User: The target is an HMA domain-containing protein from unclassified Myroides, possibly just one domain of it. The binder is an antibody Fv, with residues numbered sequentially along each chain shown.
Target sequence: MDHTTNQFKTNLNCSSCVGKVTADLNEALGEGQWTVDTSVSDKILTVKNTNVPAEEVVNVIKKKGFKAESL
Starting heavy and light chains: VH: QVQLVQSGAEVRKPGASVTVSCKTSGYTPKYGRSVWVRQAPGQGLEWMGVIPTTLPFSYFAQKFKGRVTLTRDTSTSTVFMELSSLRSDDTAIYYCARRDFYDSDDYNDGDSDFWGQGTLVTVSS VL: DIVMTQSPLSLPVTPGEAASISCRSSQSLVSEKGRTFLDWYLQKPGQSPQLLIYLVSNRYTGVPHRFSGSGSGTEFTLKISRVEAEDVGVYYCMQSYQDYTFGQGTKVEIK

Structure prediction before any mutation:
């Protein structure tokens, strides 16, 4: 059962796309505090750092030209 | 080389506020996190909060219940930590530290860890 | 919050002897990519903390080879193979997996 407090639907469709937001997400959330599995159809960003507001996570991704929506 | 230089020692009365500055000099990568830590006399290290280098938010350890504010002035490469409603048990050395990233990898040999010299804040009547 | 527990809290040593410091976390510090976010710091008397070991076992720049780190998941150890006078100070483990939490510190001193 998924008990994570922050998940986001994204269009980070490939590892290259994830690479383009990695430094930004590390700065915002901390290294090791987020994951994206691009091998499945839904590109869900899972965030472990609950101190960062969901809207700020969305903004980080949008500033890099991608889409994100809090689930 | 990168240096973090903090403002000088402060003496305050209970109920007052204090601001400690932390100026970065030298080359700084685009991405990083300013991390604030304090140390009461004879005690260990206690994390207070984080302000990312390029992002418009900060966050804090639960203990500090909105008493801590972190702001930055990018024109002077300075981060400011304000602690309000001071109590005698806020007497401590306050440190700023910086963790920088050089590329988009998770964690690698290029990461850096720098600490300021510390600022003693004494709270007494 | 992740709690970090060090033992011992005080460690008097004879110069030239080995020293070992344990650190335990209340949760696993391993990310899905397999990295373990556990660092060791030394605070020498009158100085700011300085990084010794990052990601469990990697020596930071300039750190002598007598320092080594090991561990996995929730259990970690810092070893000093032959303690020198310059090694006195307080050693902290720190997790950076979720925010930042320090252990209580282990004071190493020459007896």
């Amino acid at each position: 059962m998924d008990h994570t407090t922050n998940q986001f639907k994204t269009n980070l469709n490939c590892s290259s796309c994830v690479g383009k937001v990695t430094a930004d997400l590390n700065e915002a959330l901390g290294e090791g505090q987020w994951t994206v599995d691009t091998s499945v159809s839904d590109k869900i960003l899972t965030v472990k750092n609950t101190n960062v507001p969901a809207e700020e996570v969305v903004n980080v991704i949008k500033k890099k030209g991608f889409k994100a929506e809090s689930l | 080389q990168v240096q973090l230089v903090q403002s000088g020692a402060e003496v305050r009365k209970p109920g007052a506020s204090v601001t400690v500055s932390c100026k970065t000099s030298g080359y700084t990568p685009k991405y990083g996190r300013s991390v604030w830590v304090r140390q009461a006399p004879g005690q260990g290290l206690e994390w207070m909060g984080v302000i990312p280098t390029t992002l418009p938010f900060s966050y804090f350890a639960q203990k500090f219940k909105g008493r801590v504010t972190l702001t930055r002035d990018t024109s002077t490469s300075t981060v400011f930590m304000e602690l309000s409603s001071l109590r005698s048990d806020d007497t401590a050395i306050y440190y700023c530290a910086r963790r920088d990233f050089y590329d988009s990898d998770d964690y690698n040999d290029g990461d850096s860890d720098f600490w300021g010299q510390g600022t003693l804040v004494t709270v007494s009547s | 919050d992740i709690v970090m527990t060090q033992s011992p809290l005080s460690l008097p040593v004879t110069p030239g002897e080995a020293a070992s410091i344990s650190c335990r976390s209340s949760q696993s510090l391993v990310s899905e990519k397999g990295r373990t976010f556990l660092d060791w710091y030394l605070q020498k008397p009158g100085q700011s903390p300085q990084l010794l070991i990052y990601l469990v076992s990697n020596r930071y720049t300039g750190v002598p080879h007598r320092f080594s780190g090991s561990g996995s998941g929730t259990e970690f150890t810092l070893k000093i193979s032959r303690v020198e006078a310059e090694d006195v100070g307080v050693y902290y483990c720190m997790q950076s997996y979720q925010d930042y939490t320090f252990g209580q510190g282990t004071k190493v001193e020459i007896k």
How does this starting design sit on the target?

Advisor: Nothing here has been measured in a laboratory; the structures and the binding outcomes are all computed predictions. In the model, the heavy chain covers a target helix around Ala23, Asp24, Glu27 and Ala28. Glu27 is the hub: heavy Tyr31, Arg33, Pro52, Thr53, Thr54, Leu55 and Phe101 all meet it. Heavy Phe57 and Tyr59 reach toward target Val52 and its neighbours. The light chain takes the other side, where Phe37 lies against target Glu31 and Gly32, Tyr97 hydrogen-bonds to Lys48, and Asp99 hydrogen-bonds to Asn51. This design is the first parent.

User: Start at the edge of the heavy chain's footprint. What does heavy tyrosine 59 to tryptophan do to the strength of the complex?

Advisor: Nothing notable is predicted, so the parent stays. Tyr59 hydrogen-bonds to target Asn49 and rests against Asn51 and Val52. Trp59 gives up the hydrogen bond but keeps both of the other contacts. A plausible reading is that the large aromatic surface makes up for the lost polar contact.

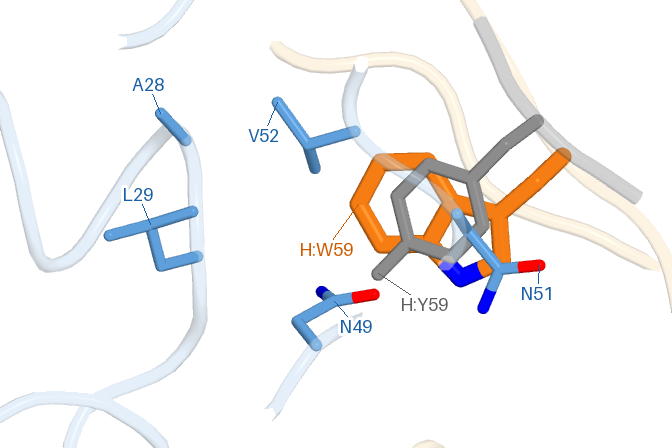
Heavy Tyr59 to Trp beside target Asn49, Asn51 and Val52, with the old side chain in gray, the new one in orange and target residues in blue. The close-ups each come from a single predicted structure, whose polar contacts are dashed; the text goes by what most predictions agree on, which may be fewer bonds.

User: Now a double mutation facing the helix: heavy tyrosine 31 to arginine with heavy threonine 54 to lysine. True or false: relative to the parent, it would favor binding to the target.

Advisor: False; it is predicted to disfavor binding, and by a large margin. The parent is kept. Tyr31 lies against target Ala23, Asp24 and Glu27, while Thr54 hydrogen-bonds to Glu27. For the variant, the model finds no placement it can trust, so there are no new contacts to interpret. Both new residues are positive and face an acidic patch, so attraction between charges is evidently not enough here. Which mutation does the harm can't be told from this pair.

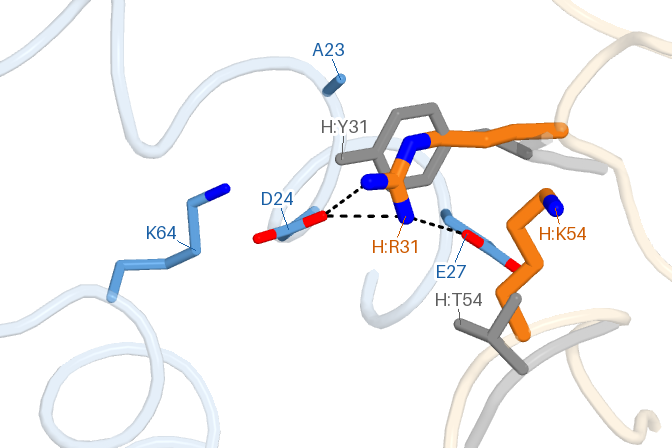
Heavy Tyr31 to Arg and Thr54 to Lys near target Ala23, Asp24, Glu27 and Lys64.

User: Next, heavy phenylalanine 101 to leucine together with light serine 96 to aspartate. Is this variant predicted to be the better binder?

Advisor: No, it is predicted to be much worse, and the parent holds. Phe101 sits against target Asn26, Glu27 and Glu31, and light Ser96 only grazes Glu31. The variant again has no reliable placement. One possible factor is that Asp96 brings a negative charge toward the negative Glu31, but the two mutations aren't separated.

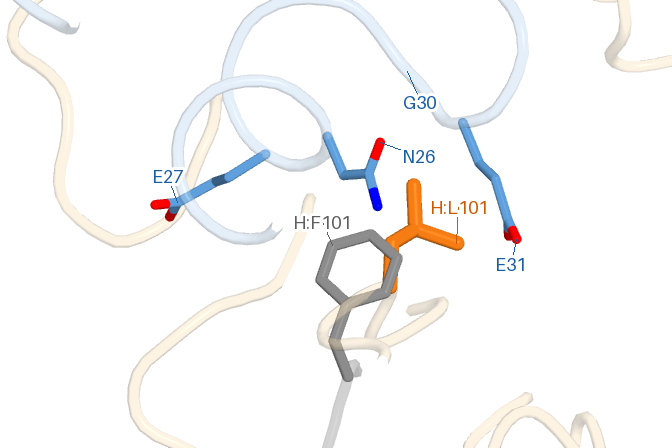
Heavy Phe101 to Leu near target Asn26, Glu27, Gly30 and Glu31.

User: Consider heavy glycine 32 to lysine with heavy tyrosine 59 to phenylalanine. Compared with the parent, does this version improve binding to the target?

Advisor: No, predicted binding declines sharply, and the parent is unchanged. Gly32 has no side chain and sits close to target Glu27; Phe59 would lack the hydroxyl that lets Tyr59 hydrogen-bond to Asn49. The variant's pose is too uncertain to read. Since Trp59 also lost that hydrogen bond at no clear cost, the bulk of Lys32 is the likelier problem, though this remains an inference.

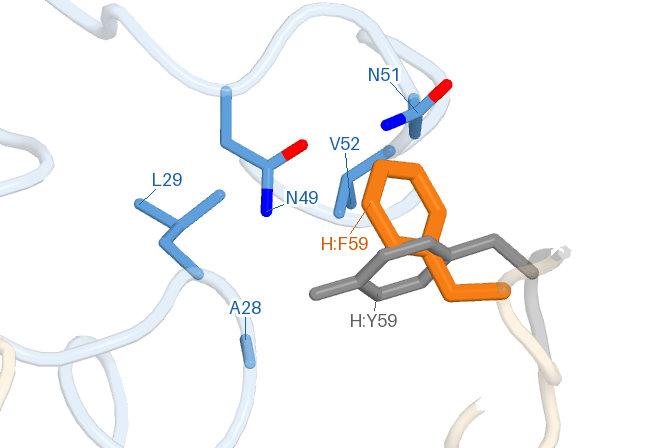
Heavy Tyr59 to Phe, laid onto the parent's pose, near target Asn49, Asn51 and Val52.

User: State whether heavy tyrosine 31 to phenylalanine, combined with heavy leucine 55 to methionine, is favourable or unfavourable for binding.

Advisor: Neither; the prediction is neutral, and the parent remains. Phe31 keeps all of Tyr31's contacts with target Ala23, Asp24 and Glu27. Met55 still meets Glu27, Ala28 and Val60, and adds Asp24. Both changes preserve the character of the original side chain, aromatic in one case and flexible and greasy in the other, which probably explains why little shifts.

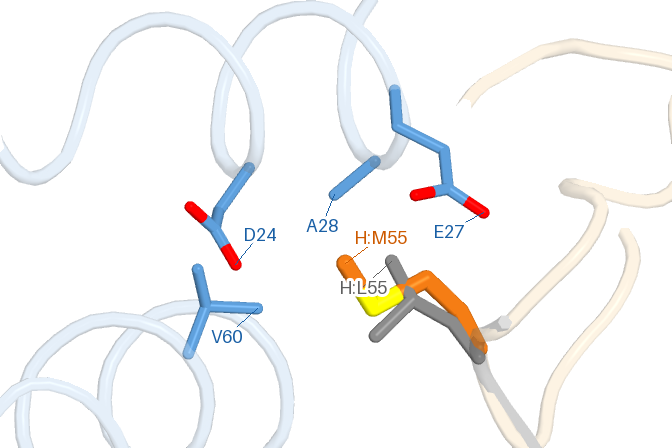
Heavy Leu55 to Met near target Asp24, Glu27, Ala28 and Val60.

User: On the light chain, serine 96 to lysine is a single change. Does it leave the binder binding the target better or worse than the parent?

Advisor: Better, according to the prediction, so Lys96 is carried forward in a new parent. Ser96 was only close to target Glu31; Lys96 lies near both Glu31 and Gln33, without a firm contact to either. Next door, light Tyr97 changes how it engages Lys48, now through its backbone and by resting against it. The likely benefit is a positive charge placed near the negative Glu31.

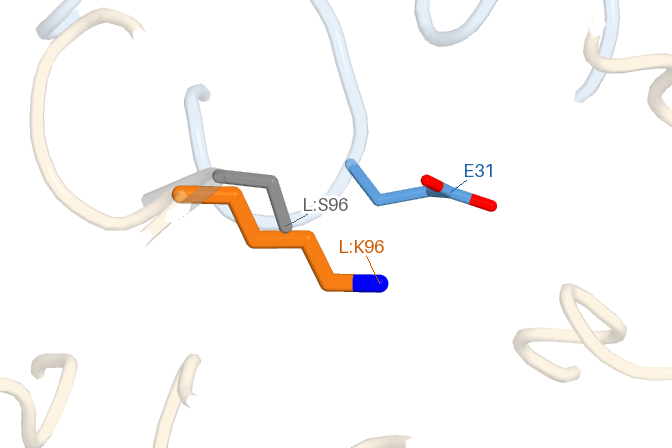
Light Ser96 to Lys near target Glu31.

User: Back to heavy position 59, this time tyrosine to glutamine. What does that do to the strength of the complex?

Advisor: It is predicted to weaken it, so the Lys96 parent stays. Gln59 keeps the hydrogen bond to target Asn49 but loses contact with Asn51 and Val52. Salt bridges appear elsewhere, from heavy Arg99 to Glu31 and from heavy Asp103 to Lys64, yet they don't rescue it. Set beside the tryptophan result, this suggests that the aromatic surface matters more here than the hydrogen bond.

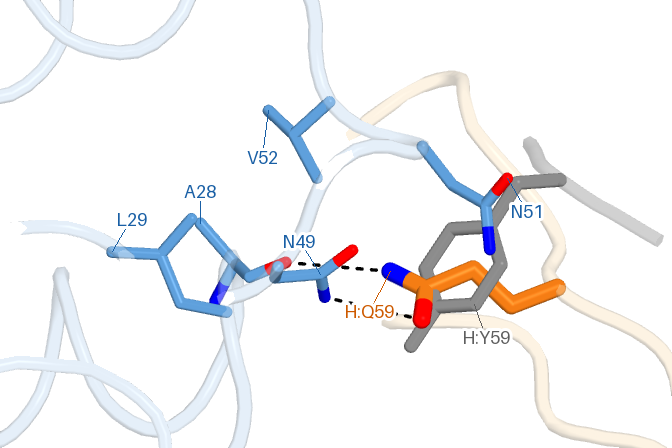
Heavy Tyr59 to Gln near target Asn49, Asn51 and Val52.

User: In the third heavy-chain loop, take aspartate 105 to glutamine. True or false: it would favor binding relative to the parent.

Advisor: False; it is predicted to disfavor binding, and the parent stands. Asp105 sits near target Gly19 with little real contact, whereas Gln105 rests directly against it. A gained contact alongside a poorer prediction is a mismatch, and the listed contacts don't explain it.

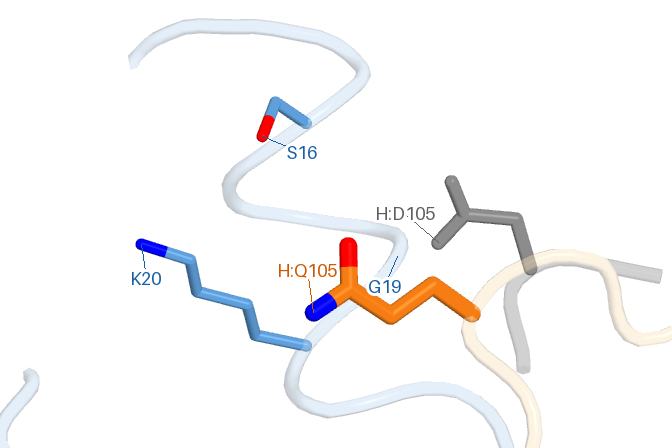
Heavy Asp105 to Gln near target Ser16, Gly19 and Lys20, with the parent laid onto the variant's pose.

User: Now two hydrophobic swaps: heavy leucine 55 to phenylalanine and heavy phenylalanine 101 to valine. Is this variant predicted to be the better binder?

Advisor: Yes, it is predicted to be better, and both mutations join Lys96 in the new parent. Leu55 touched target Glu27, Ala28 and Val60. Phe55 reaches Ala28, Val52, Glu56 and Val60, and its backbone hydrogen-bonds to Glu27. Val101 still meets Asn26 and Glu27 and adds Ala23. The wider reach of the ring at 55 may help, but the pair was changed together, so neither mutation can claim the gain.

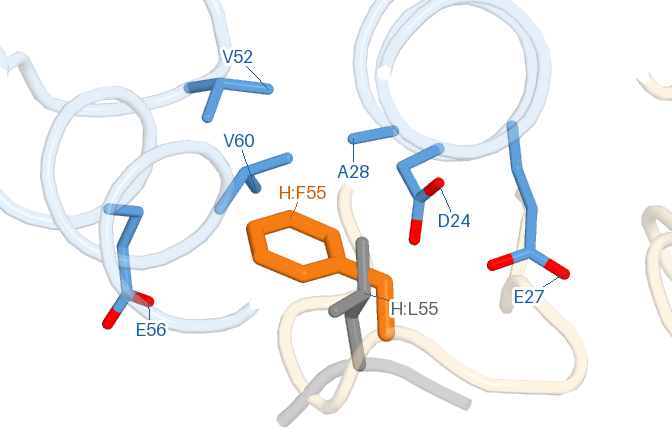
Heavy Leu55 to Phe near target Glu27, Ala28, Val52, Glu56 and Val60.

User: Heavy tyrosine 31 to arginine again, but alone and on this parent. Has binding to the target improved?

Advisor: No, predicted binding falls a long way, and the parent is retained. Tyr31 lies against target Ala23, Asp24 and Glu27 and hydrogen-bonds to Asp24. Arg31 forms salt bridges with Asp24 and Glu27, but also sits close to the like-charged Lys64. The probable lesson is that those salt bridges don't repay the loss of the aromatic ring.

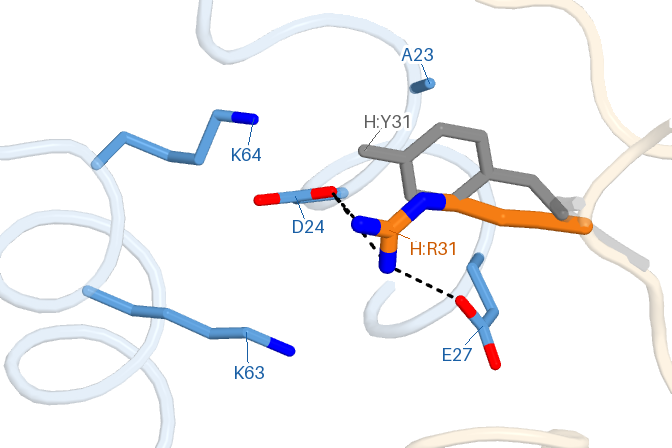
Heavy Tyr31 to Arg near target Ala23, Asp24, Glu27, Lys63 and Lys64.

User: For the third light-chain loop, state whether tyrosine 97 to leucine with glutamine 98 to histidine is favourable or unfavourable.

Advisor: Unfavourable, by prediction, so the parent is untouched. Tyr97 hydrogen-bonds to target Lys48 through its side chain; Leu97 cannot, though it rests against Gly32 and the backbone bond to Gln33 survives. His98 hydrogen-bonds to Gln33, where Gln98 had lain against it. Losing the polar link to Lys48 is a reasonable suspect, but the two mutations were not tested apart.

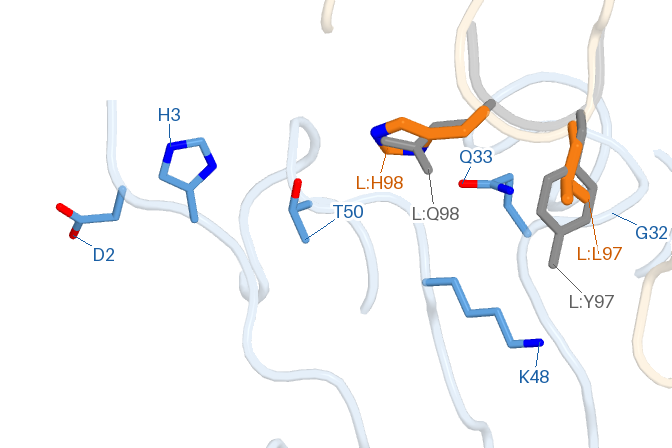
Light Tyr97 to Leu and Gln98 to His near target Gly32, Gln33 and Lys48.

User: Pair heavy tyrosine 31 to arginine with heavy threonine 54 to arginine. Does the binder end up better or worse than the parent?

Advisor: Much worse, in the prediction, and the parent remains. Arg31 makes the same salt bridges to target Asp24 and Glu27, again close to Lys64. Arg54 adds its own salt bridges to those two acids, replacing the hydrogen bond from Thr54's side chain to Glu27. Arg31 alone was already predicted to be far worse, so it could account for the result; what Arg54 contributes stays unknown.

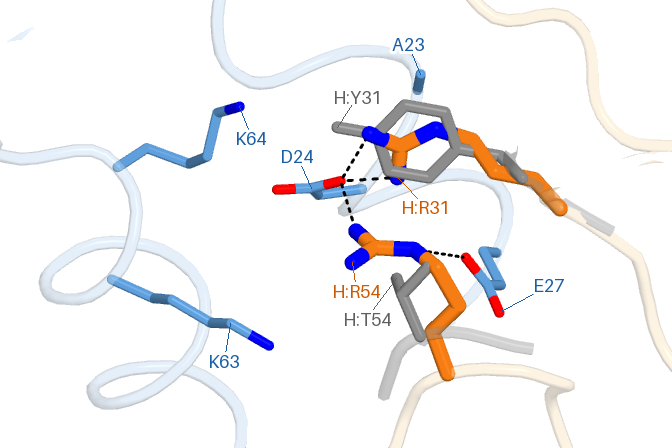
Heavy Tyr31 to Arg and Thr54 to Arg near target Asp24, Glu27, Lys63 and Lys64.

User: What does heavy lysine 30 to histidine, with light glutamine 98 to alanine, do to the strength of the complex?

Advisor: It is predicted to weaken it greatly, so the parent is kept. His30, like Lys30, is merely near target Glu27. Ala98 is too short to keep Gln98's contact with Gln33. Heavy Phe55 also loses its backbone hydrogen bond to Glu27 and its contact with Glu56. These losses point in the right direction but don't clearly explain so large a drop, or which mutation drives it.

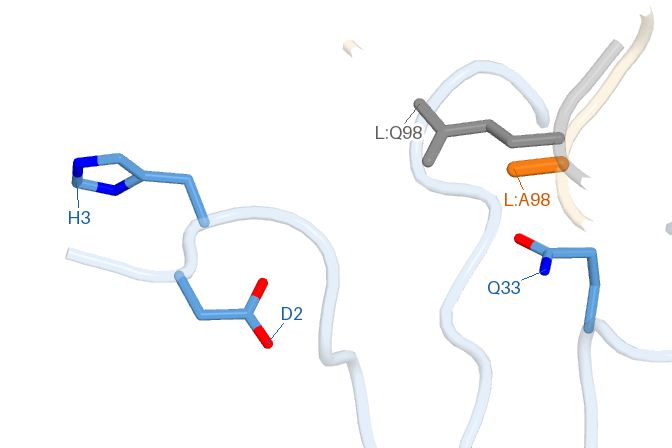
Light Gln98 to Ala near target Asp2, His3 and Gln33.

User: In the first light-chain loop, combine serine 31 to phenylalanine with arginine 35 to tyrosine. True or false: this would favor binding relative to the parent.

Advisor: False; binding is predicted to be about unchanged, and the parent stays. Phe31 gains contact with target Trp34, Thr35 and Lys48, where Ser31 was only near Gly32. Tyr35 loses Arg35's salt bridge with Glu31 and makes no lasting contact of its own. A new hydrophobic contact may be balancing a lost charge pair.

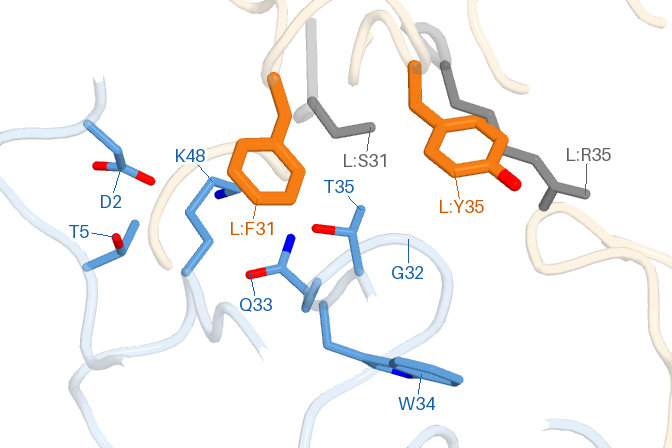
Light Ser31 to Phe and Arg35 to Tyr near target Gln33, Trp34, Thr35 and Lys48, with the parent laid onto the variant's pose.

User: Heavy serine 104 to proline is next, as a single mutation. Is it predicted to be the better binder?

Advisor: Yes, predicted better, and Pro104 enters the new parent. Ser104 only skirted target Thr22 and Asn26, while Pro104 rests against Thr22. Heavy Tyr102 now touches Thr22 too, and heavy Tyr31 gains a hydrogen bond to Lys64. Proline's greater nonpolar surface probably helps at this spot.

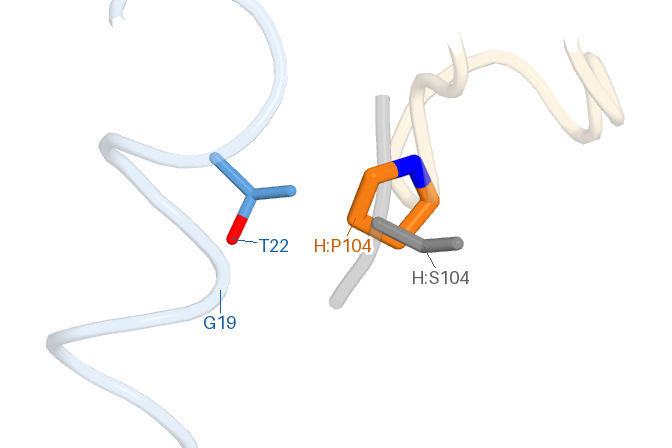
Heavy Ser104 to Pro near target Gly19 and Thr22.

User: On that parent, change heavy tyrosine 102 to isoleucine and heavy proline 104 to alanine. Does binding improve?

Advisor: No, the prediction is a steep decline, so the parent is not replaced. Tyr102 lies against target Thr22 and its backbone hydrogen-bonds to Asn26; Pro104 also meets Thr22. Neither Ile102 nor Ala104 holds a steady contact with the target. The loss of both anchors fits the result, though their shares can't be separated.

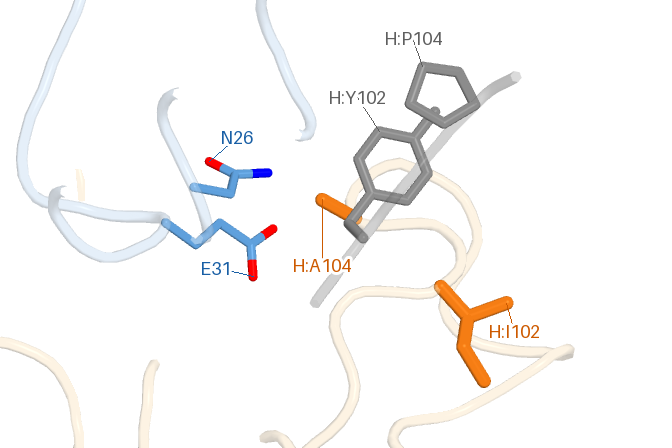
Heavy Tyr102 to Ile and Pro104 to Ala near target Asn26 and Glu31, with the parent laid onto the variant's pose.

User: Which design comes out on top, and what does this target want from a binder?

Advisor: The best is the last parent, carrying light Lys96 and heavy Phe55, Val101 and Pro104. It is predicted to bind far better than the starting design.
Final heavy and light chains: VH: QVQLVQSGAEVRKPGASVTVSCKTSGYTPKYGRSVWVRQAPGQGLEWMGVIPTTFPFSYFAQKFKGRVTLTRDTSTSTVFMELSSLRSDDTAIYYCARRDVYDPDDYNDGDSDFWGQGTLVTVSS VL: DIVMTQSPLSLPVTPGEAASISCRSSQSLVSEKGRTFLDWYLQKPGQSPQLLIYLVSNRYTGVPHRFSGSGSGTEFTLKISRVEAEDVGVYYCMQKYQDYTFGQGTKVEIK

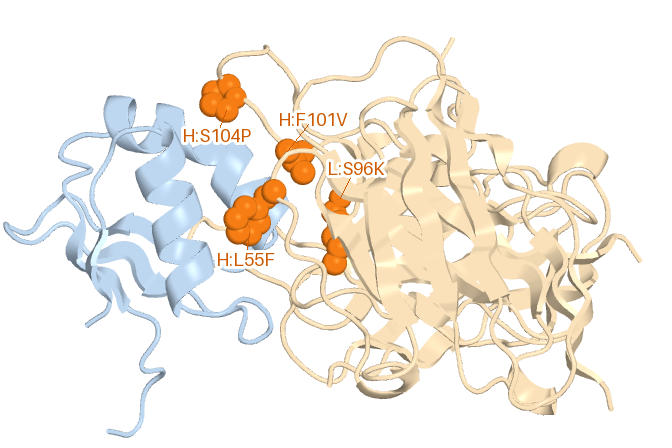
The whole final complex, target in pale blue and binder in pale orange, with the side chains that differ from the start as orange spheres.

User: And the general lessons?

Advisor: The predictions favor covering the helix around target Glu27 with aromatic and compact side chains. Heavy 31 wants an aromatic ring: phenylalanine is tolerated alongside Met55, while arginine does badly every time, despite its acidic neighbours. Heavy 59 also wants broad aromatic surface, since tryptophan holds level and glutamine falls behind. Heavy 55 suits a large hydrophobic residue; phenylalanine looks promising, but it arrived with Val101. Glycine at heavy 32 and threonine at 54 are best left alone, though their replacements were only tried in pairs.

Near target Thr22, proline at heavy 104 is favored over serine, and Tyr102 seems worth keeping with it. Aspartate at heavy 105 is preferred to glutamine, for reasons the contacts don't show. On the light chain, a positive residue at 96 suits the surroundings of target Glu31, and a negative one is a risk. Tyr97 and Gln98 look worth preserving for their contacts with Lys48 and Gln33, while positions 31 and 35 tolerated a joint change. Above all, avoid trading a well-fitted ring for a charge just because an opposite charge is nearby.